Side-chain preferences of a minibinder against a STAS domain-containing protein

The target is a STAS domain-containing protein from Chloroflexota, and the sequence used here may represent just one domain of it. The site is mostly helical, with adjoining loops, and combines nonpolar surface with polar and charged side chains.

Target sequence: MNSDFKISSEQVQASVAVTVFHVSGWLDAQSEGQLLETARLAHDEGARYLLIDMSGLDTLTSAGMRALQKVYQMYTPKDEQVKVAHLKLCNAPPQIYNVLGITGFLQNIKMYESLDDAVESFGGE

The starting minibinder has 92 residues: SEKDDEPFESEGFAKQFLKNLISILESGKQSKEAKDFIKYLKKLYNDKEKKLLWKDFKEVSKGFIYIVENHGYKKHPQAQEAAKLLKIIVYN

Predicted complex (target, then binder):
Amino acid sequence: MNSDFKISSEQVQASVAVTVFHVSGWLDAQSEGQLLETARLAHDEGARYLLIDMSGLDTLTSAGMRALQKVYQMYTPKDEQVKVAHLKLCNAPPQIYNVLGITGFLQNIKMYESLDDAVESFGGE
Amino acid sequence: SEKDDEPFESEGFAKQFLKNLISILESGKQSKEAKDFIKYLKKLYNDKEKKLLWKDFKEVSKGFIYIVENHGYKKHPQAQEAAKLLKIIVYN
């Protein structure tokens, strides 16, 4: 076992179909591949709007940030006339939220304080 | 590692990261070493041809931590907090 990183997935129907990943444990170099593979498989199966619930994360490293950035690119279509967000985050623990904020990571990837607010934000503004 | 040779996926993120660090350092009194590091960050920020790599993110972060801890930012709460947070993500 390389890390305690776990993903559980659910589908939530709001204005659009939202795929939710509930992640826990350590998002780092050892778990990066698991996140990317899970995101790729969901995308291959038709997922287009992804919410990552970070409430269970214990640790985020630079490799974990790289993984989130790759998921962002995977879900961001290059041919949309009007750019809308396809990846959003919610429920980051305080230290993780703060490091994402100070590094400028959240410029293009929005963070929400609740799963419900994040889900309702898709497909709207 | 080999994955650290990968570029940032978004120029906006890389540029915002550099801008944030420059802003923090310029808000304090700058030693010669801090001024030299700020000049280096500004060169990276203004280089339209070079994409930053994840190893550059780590190197820049470690340099920022070093400047903040050793070159005049002891009484600068924002810089100290930023250094503490960057340590969490680059030394693991």
């Amino acid at each position: 076992m390389n890390s305690d990183f776990k993903i559980s997935s659910e589908q939530v129907q709001a204005s659009v179909a939202v795929t939710v990943f509930h992640v826990s444990g350590w998002l780092d170099a050892q778990s990066e591949g698991q996140l990317l593979e899970t995101a790729r498989l969901a995308h291959d199966e038709g997922a287009r709007y992804l919410l990552i619930d970070m409430s269970g994360l214990d640790t985020l490293t630079s490799a974990g940030m790289r993984a989130l950035q790759k998921v962002y690119q995977m879900y961001t279509p290059k041919d949309e006339q009007v750019k809308v967000a396809h990846l959003k985050l919610c429920n980051a623990p305080p230290q993780i939220y703060n490091v994402l904020g100070i590094t400028g990571f959240l410029q293009n990837i929005k963070m929400y304080e609740s799963l419900d607010d994040a889900v309702e934000s898709f497909g709207g503004e | 590692s080999e994955k650290d040779d990968e570029p940032f996926e978004s120029e906006g993120f890389a540029k915002q990261f550099l801008k944030n660090l420059i802003s923090i350092l310029e808000s304090g009194k700058q030693s010669k070493e801090a001024k030299d590091f700020i000049k280096y960050l500004k060169k990276l920020y203004n280089d339209k041809e070079k994409k930053l790599l994840w190893k550059d993110f780590k190197e820049v972060s470690k340099g920022f931590i070093y400047i903040v801890e050793n070159h005049g930012y002891k009484k600068h709460p924002q810089a100290q907090e930023a250094a503490k947070l960057l340590k969490i993500i680059v030394y693991n």

Every structure described here is a computed model, and every binding outcome is a prediction drawn from those models rather than a measurement. Each design is compared with its parent, the best design up to that point. Substitutions are always in the binder.

1. Binder L85, in helix 4, rests against target N98, V99 and I102. What does L85->H do? It reduces predicted binding. The histidine hydrogen-bonds to target N98 and still touches V99 but loses I102, which suggests that a polar ring suits this largely nonpolar patch less well than leucine.

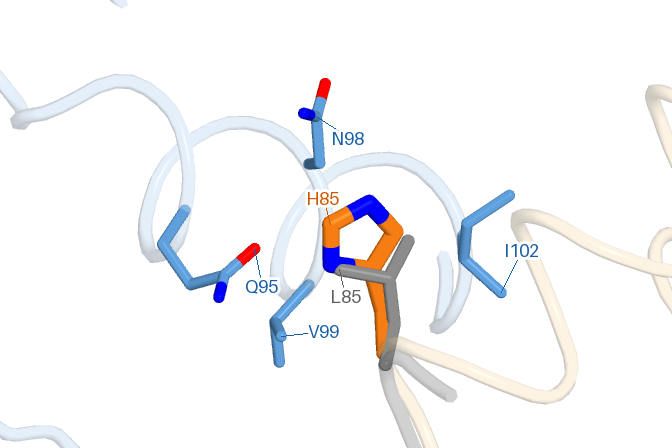
L85->H, with the old side chain in gray, the new one in orange, and target Q95, N98, V99 and I102 in blue. Each close-up shows one of several predicted models, with close polar atoms joined by dashes; a bond that most other predictions lack is treated as absent in the text.

2. In helix 3, binder W54 lies against target M65 and R66. How does W54->M fare? Predicted binding is greatly reduced. Methionine touches target S62 and R66 but not M65, probably because its slender chain cannot cover the same surface as a broad indole ring.

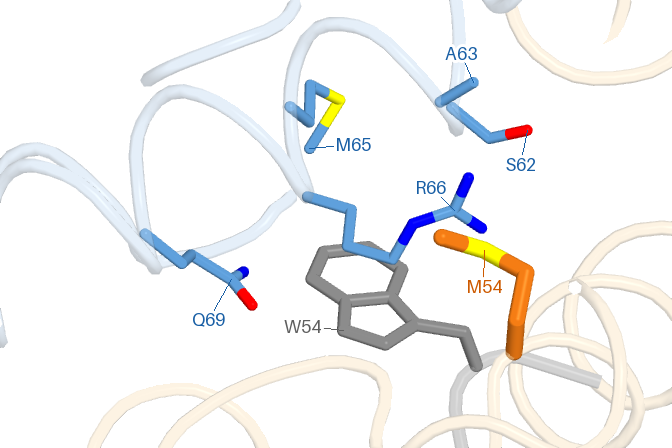
W54->M beside target S62, A63, M65, R66 and Q69.

3. What if W54->Y puts a different aromatic residue in place of the tryptophan that meets target M65 and R66? The result is a large reduction in predicted binding. Tyrosine touches target R66 and hydrogen-bonds to S62 and the backbone of A63, yet it also loses M65. The new polar bonds apparently cannot replace tryptophan's nonpolar packing.

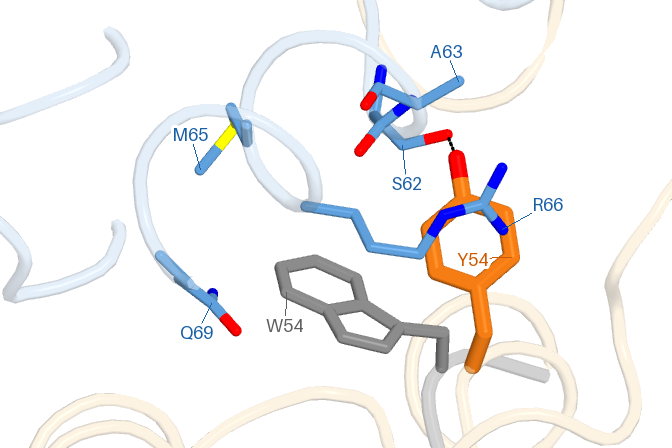
W54->Y beside target S62, A63, M65, R66 and Q69.

4. Binder I24, in helix 1, contacts target I102. What is the effect of I24->W? Predicted binding is essentially unchanged, and the parent stays. Tryptophan meets the same target residue and finds no other partner, so its extra bulk seems to be tolerated without being used.

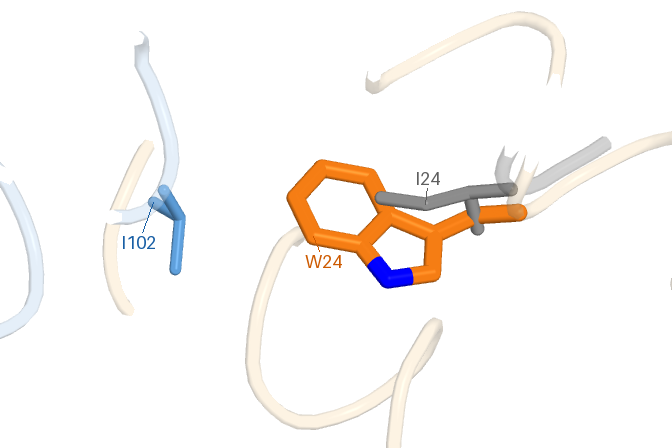
I24->W next to target I102.

5. Binder W54 touches the positively charged target R66 as well as M65. How does the acidic substitution W54->D compare? It sharply reduces predicted binding. Aspartate only grazes target R66 and leaves M65 altogether. As with methionine and tyrosine, the likely cost is the loss of a wide packing surface.

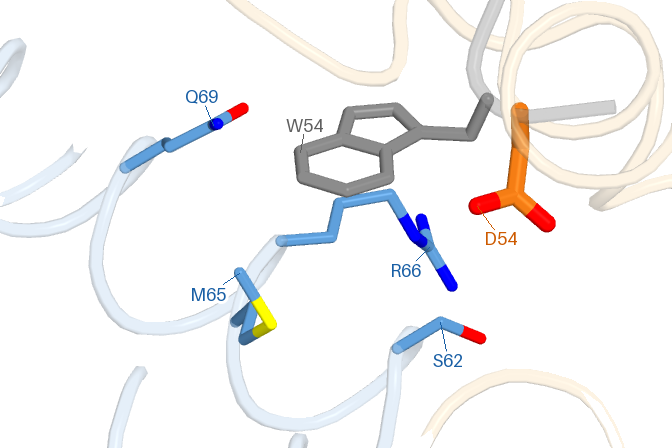
W54->D with target S62, M65, R66 and Q69.

6. Binder F57, in helix 3, contacts target S62, M65 and T103, while binder I89, in helix 4, touches target T61 and V99 and shares a backbone hydrogen bond with S62. What comes of pairing F57->K with I89->L? Predicted binding is reduced. The lysine retains only target T103, and the leucine sits against S62 and M65 with a backbone hydrogen bond to S62. Trading an aromatic ring for a charge may be responsible, but either substitution could contribute.

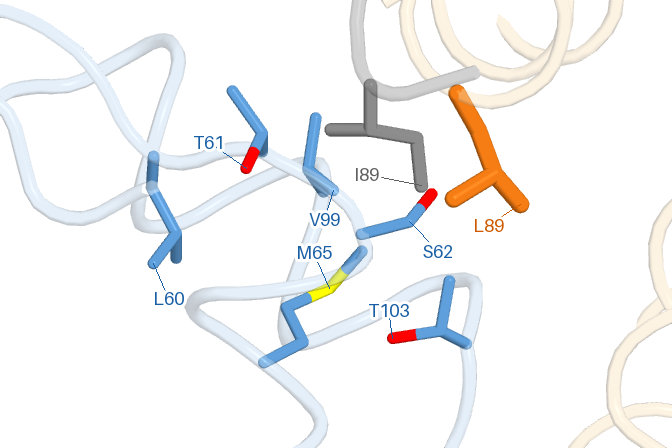
I89->L among target L60, T61, S62, M65, V99 and T103.

7. I89->V removes one carbon from the binder side chain that touches target T61 and V99. What follows? Predicted binding is greatly improved, and this design becomes the parent. Valine keeps the backbone bond to target S62 and nestles against S62, M65 and V99. The smaller branched side chain may let helix 4 seat better. Contacts also shift in the binder's N-terminal loop, where F8 now reaches target Q69 and F105.

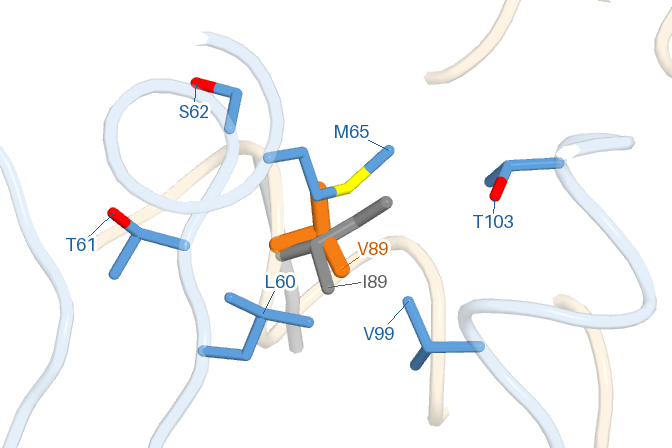
I89->V among target L60, T61, S62, M65, V99 and T103.

8. Binder E6, in that loop, forms a salt bridge with target K70, and binder V89 contacts target S62, M65 and V99. How do E6->G and V89->L perform together? They greatly reduce predicted binding. Glycine has no lasting contact, and binder K3 loses its salt bridge to target E32. Leucine keeps valine's partners and adds target T61. The lost charge pairs are a plausible cause, though this design cannot separate them from the added bulk at position 89.

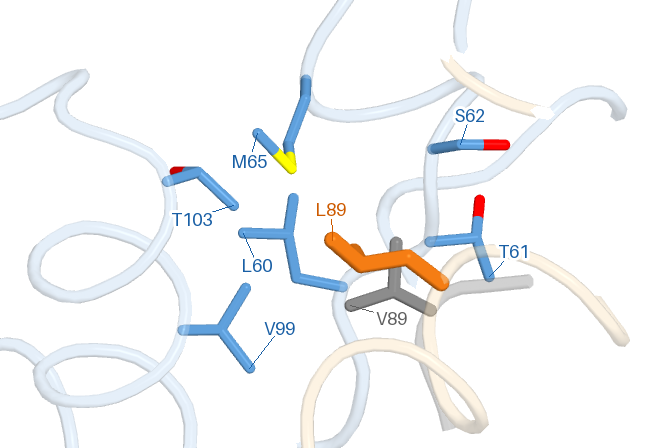
V89->L among target L60, T61, S62, M65, V99 and T103.

9. Binder L86, in helix 4, only brushes target I102 and T103. Does L86->I make a difference? Predicted binding stays about the same, so the substitution is not kept. Isoleucine settles against target T103, while contacts gained and lost elsewhere may offset one another.

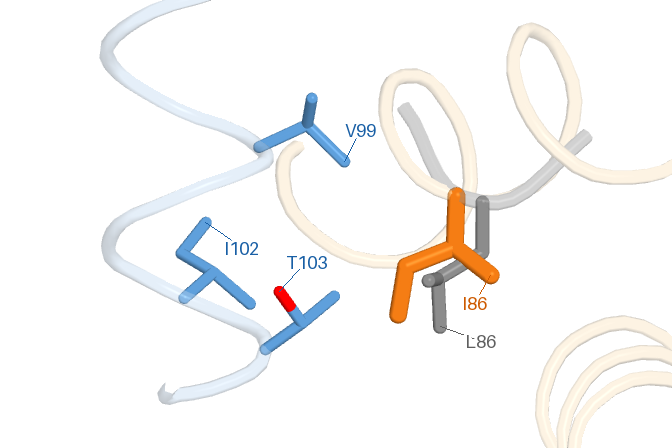
L86->I near target V99, I102 and T103.

10. At the binder's C-terminus, N92 makes glancing contact with target T61. What happens with N92->D? There is no appreciable change in predicted binding, and the parent is retained. Aspartate has no stable partner, consistent with a terminal side chain that contributes little.

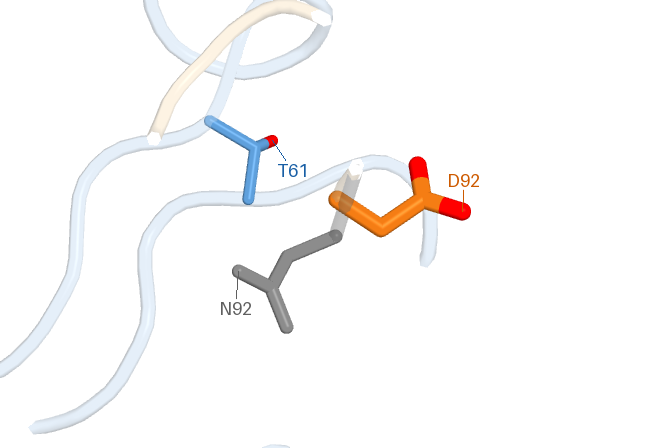
N92->D near target T61.

11. Binder G12, in helix 1, has no persistent contact with the target. What does G12->S bring? It improves predicted binding and is carried forward with V89. Serine hydrogen-bonds to target N108, which may explain the gain. Replacing a flexible glycine could also steady the helix.

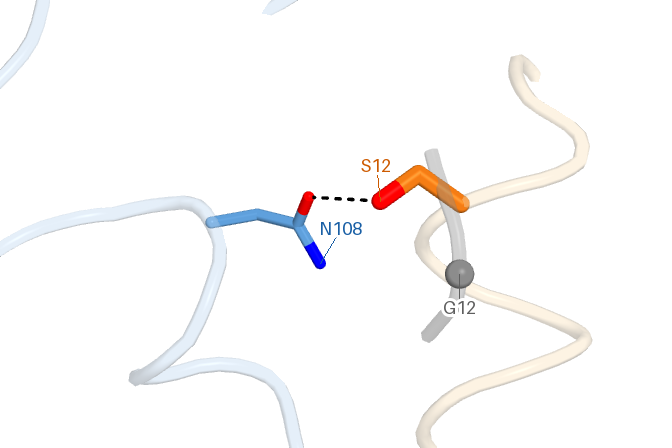
G12->S next to target N108.

12. Binder loop residue E9 lies along target Q69, K70 and Q73, and its backbone hydrogen-bonds to Q69 and Q73. How does E9->I fare? Predicted binding falls steeply. Isoleucine loses the backbone bonds and merely skims target Q69. Its branched side chain may disfavor the loop shape that those bonds require.

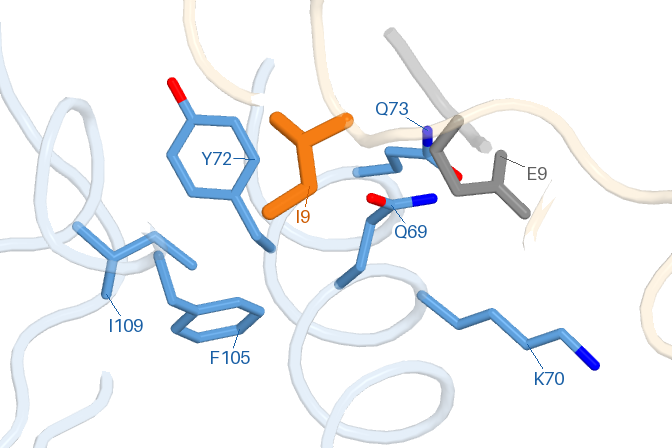
E9->I with target Q69, K70, Y72, Q73, F105 and I109.

13. Binder E6 still pairs with target K70. What is the effect of E6->A alone? A large reduction in predicted binding follows. Alanine cannot form the salt bridge and finds no other steady contact. Together with the earlier design carrying glycine here, this points to a need for the negative charge.

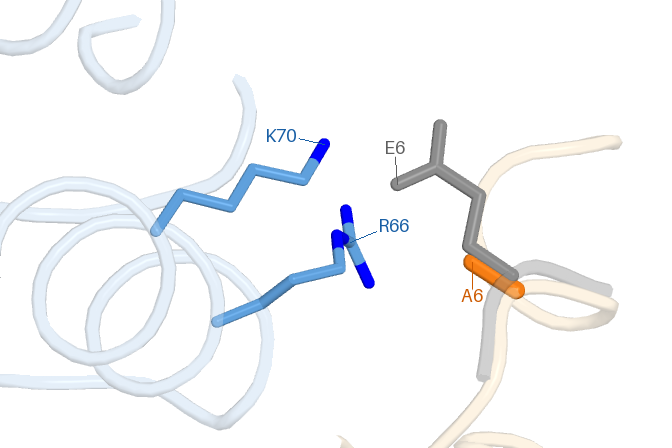
E6->A near target R66 and K70.

14. In the same loop, binder D4 forms a salt bridge with target R66. What if D4->K reverses its charge? Predicted binding is greatly reduced. The new lysine makes no sustained contact, and binder K3 also stops packing against target R66. A positive charge probably replaces attraction with repulsion at this basic patch.

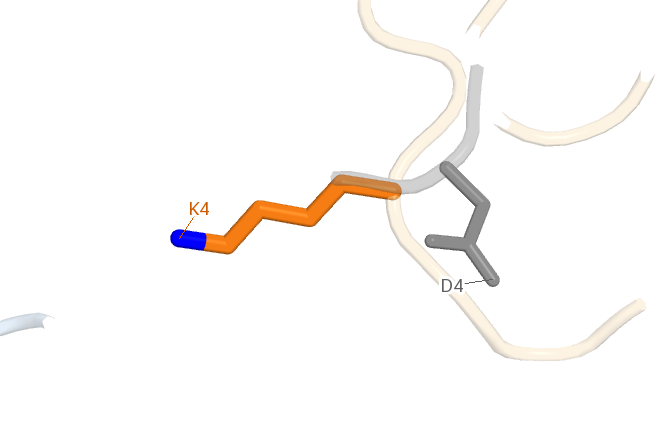
D4->K, shown with the parent binder laid onto the new pose.

15. Binder F17, in helix 1, touches target T103, and binder F57 touches target S62, M65 and T103. What results from combining F17->V with F57->W? The pair sharply reduces predicted binding. The binder cannot be placed on the target reliably, so there are no new contacts to explain the result or to assign it to either substitution.

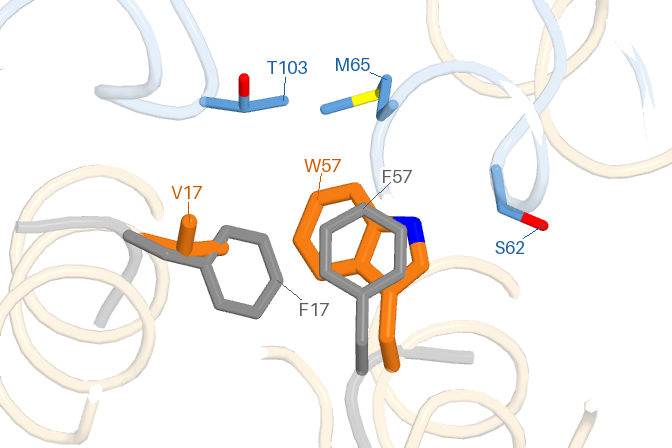
F17->V and F57->W with target S62, M65 and T103.

16. Binder loop residue F8 now rests on target Q69, while binder F57 spans target S62, M65 and T103. How does F8->E with F57->Q compare? Predicted binding is much lower. Glutamate has no steady partner, glutamine scarcely reaches the old ring's neighbors, and the salt bridges from binder D4 and E6 disappear. Lost aromatic packing is a likely factor, though each substitution's share is unknown.

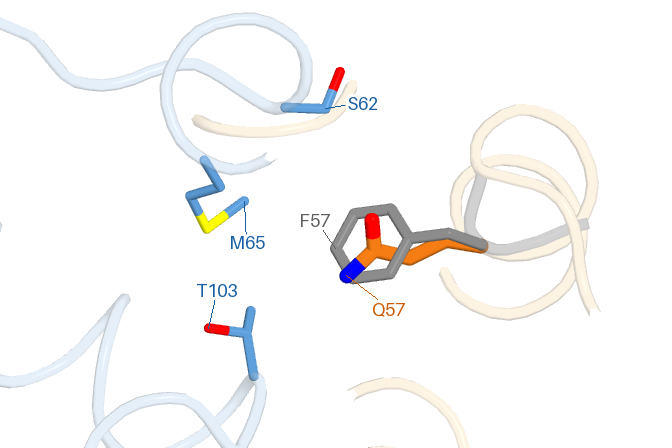
F57->Q beside target S62, M65 and T103.

17. In the parent, binder W54 covers target M65, R66, Q69 and F105, and binder L85 meets target N98, V99 and I102. What do W54->Q and L85->M do together? They cause a large reduction in predicted binding. Methionine keeps leucine's partners, whereas glutamine hydrogen-bonds to target S62 and R66 but gives up M65, Q69 and F105. Binder D4 and E6 also lose their salt bridges. The single substitutions at position 54 make the missing tryptophan the likelier cause.

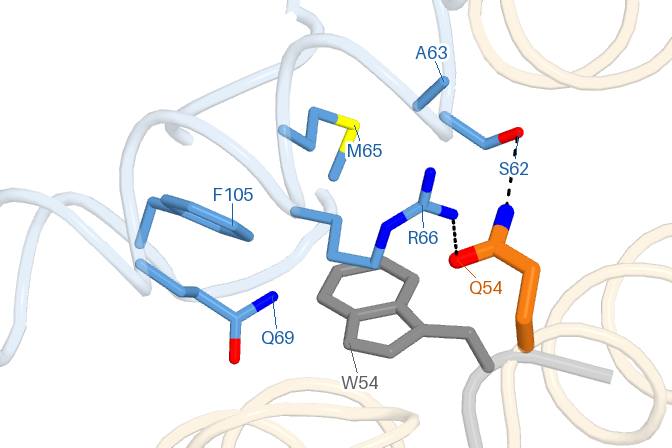
W54->Q beside target S62, A63, M65, R66, Q69 and F105.

18. Binder E9 contacts target Q69, K70 and Q73, and binder F13, in helix 1, contacts target Q69, Y72, F105, N108 and I109. What comes of E9->G together with F13->M? Predicted binding is improved, and both substitutions are kept. Glycine preserves the backbone bond to target Q69, and methionine lies against target G104, F105, N108 and I109. Binder P7 gains a backbone bond to target Q69, and binder F8 moves onto target T103 and F105. Glycine may permit a loop shape that isoleucine resists, and methionine may make room for F8, but neither is tested alone.

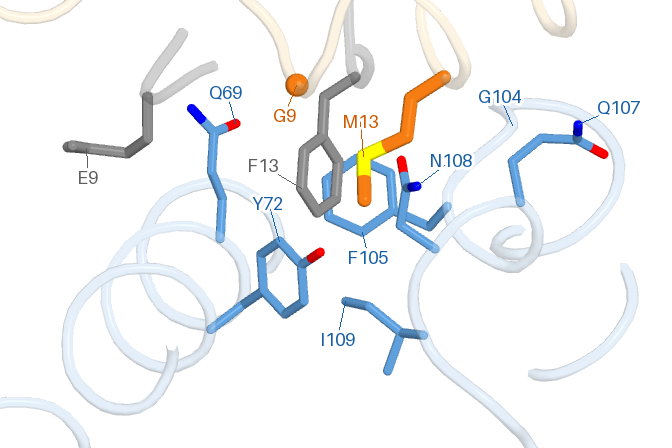
E9->G and F13->M with target Q69, Y72, G104, F105, Q107, N108 and I109.

The best design overall carries E9->G, G12->S, F13->M and I89->V, and its predicted binding is greatly improved over the start. Its sequence is: SEKDDEPFGSESMAKQFLKNLISILESGKQSKEAKDFIKYLKKLYNDKEKKLLWKDFKEVSKGFIYIVENHGYKKHPQAQEAAKLLKIVVYN

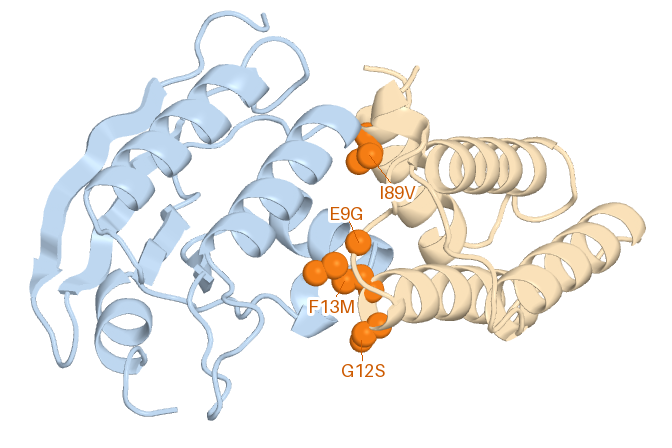
The whole final complex, with the target in pale blue, the binder in pale orange, and side chains that differ from the start as orange spheres.

Against this target, the predictions favor a nonpolar center with side chains of well-matched size. Binder position 54 calls for tryptophan over target M65, R66 and F105, and position 89 for a compact valine against target S62, M65 and V99. Leucine is preferred to histidine at binder position 85. Binder F8, F17 and F57, all touching target T103 in the final model, appear worth keeping, although that evidence comes only from paired substitutions.

Around this center, the predictions favor glutamate at binder position 6 facing target K70, and serine at position 12, which hydrogen-bonds to target Q107 in the final model. Aspartate is preferred to lysine at binder position 4, even though its salt bridge is absent from that model. Binder G9 and M13 are favored as a pair, while the substitutions tried at positions 24, 86 and 92 matter little. The changes to avoid are replacing binder W54 with a smaller or more polar residue, removing or reversing the negative charges at positions 4 and 6, and placing isoleucine at position 9.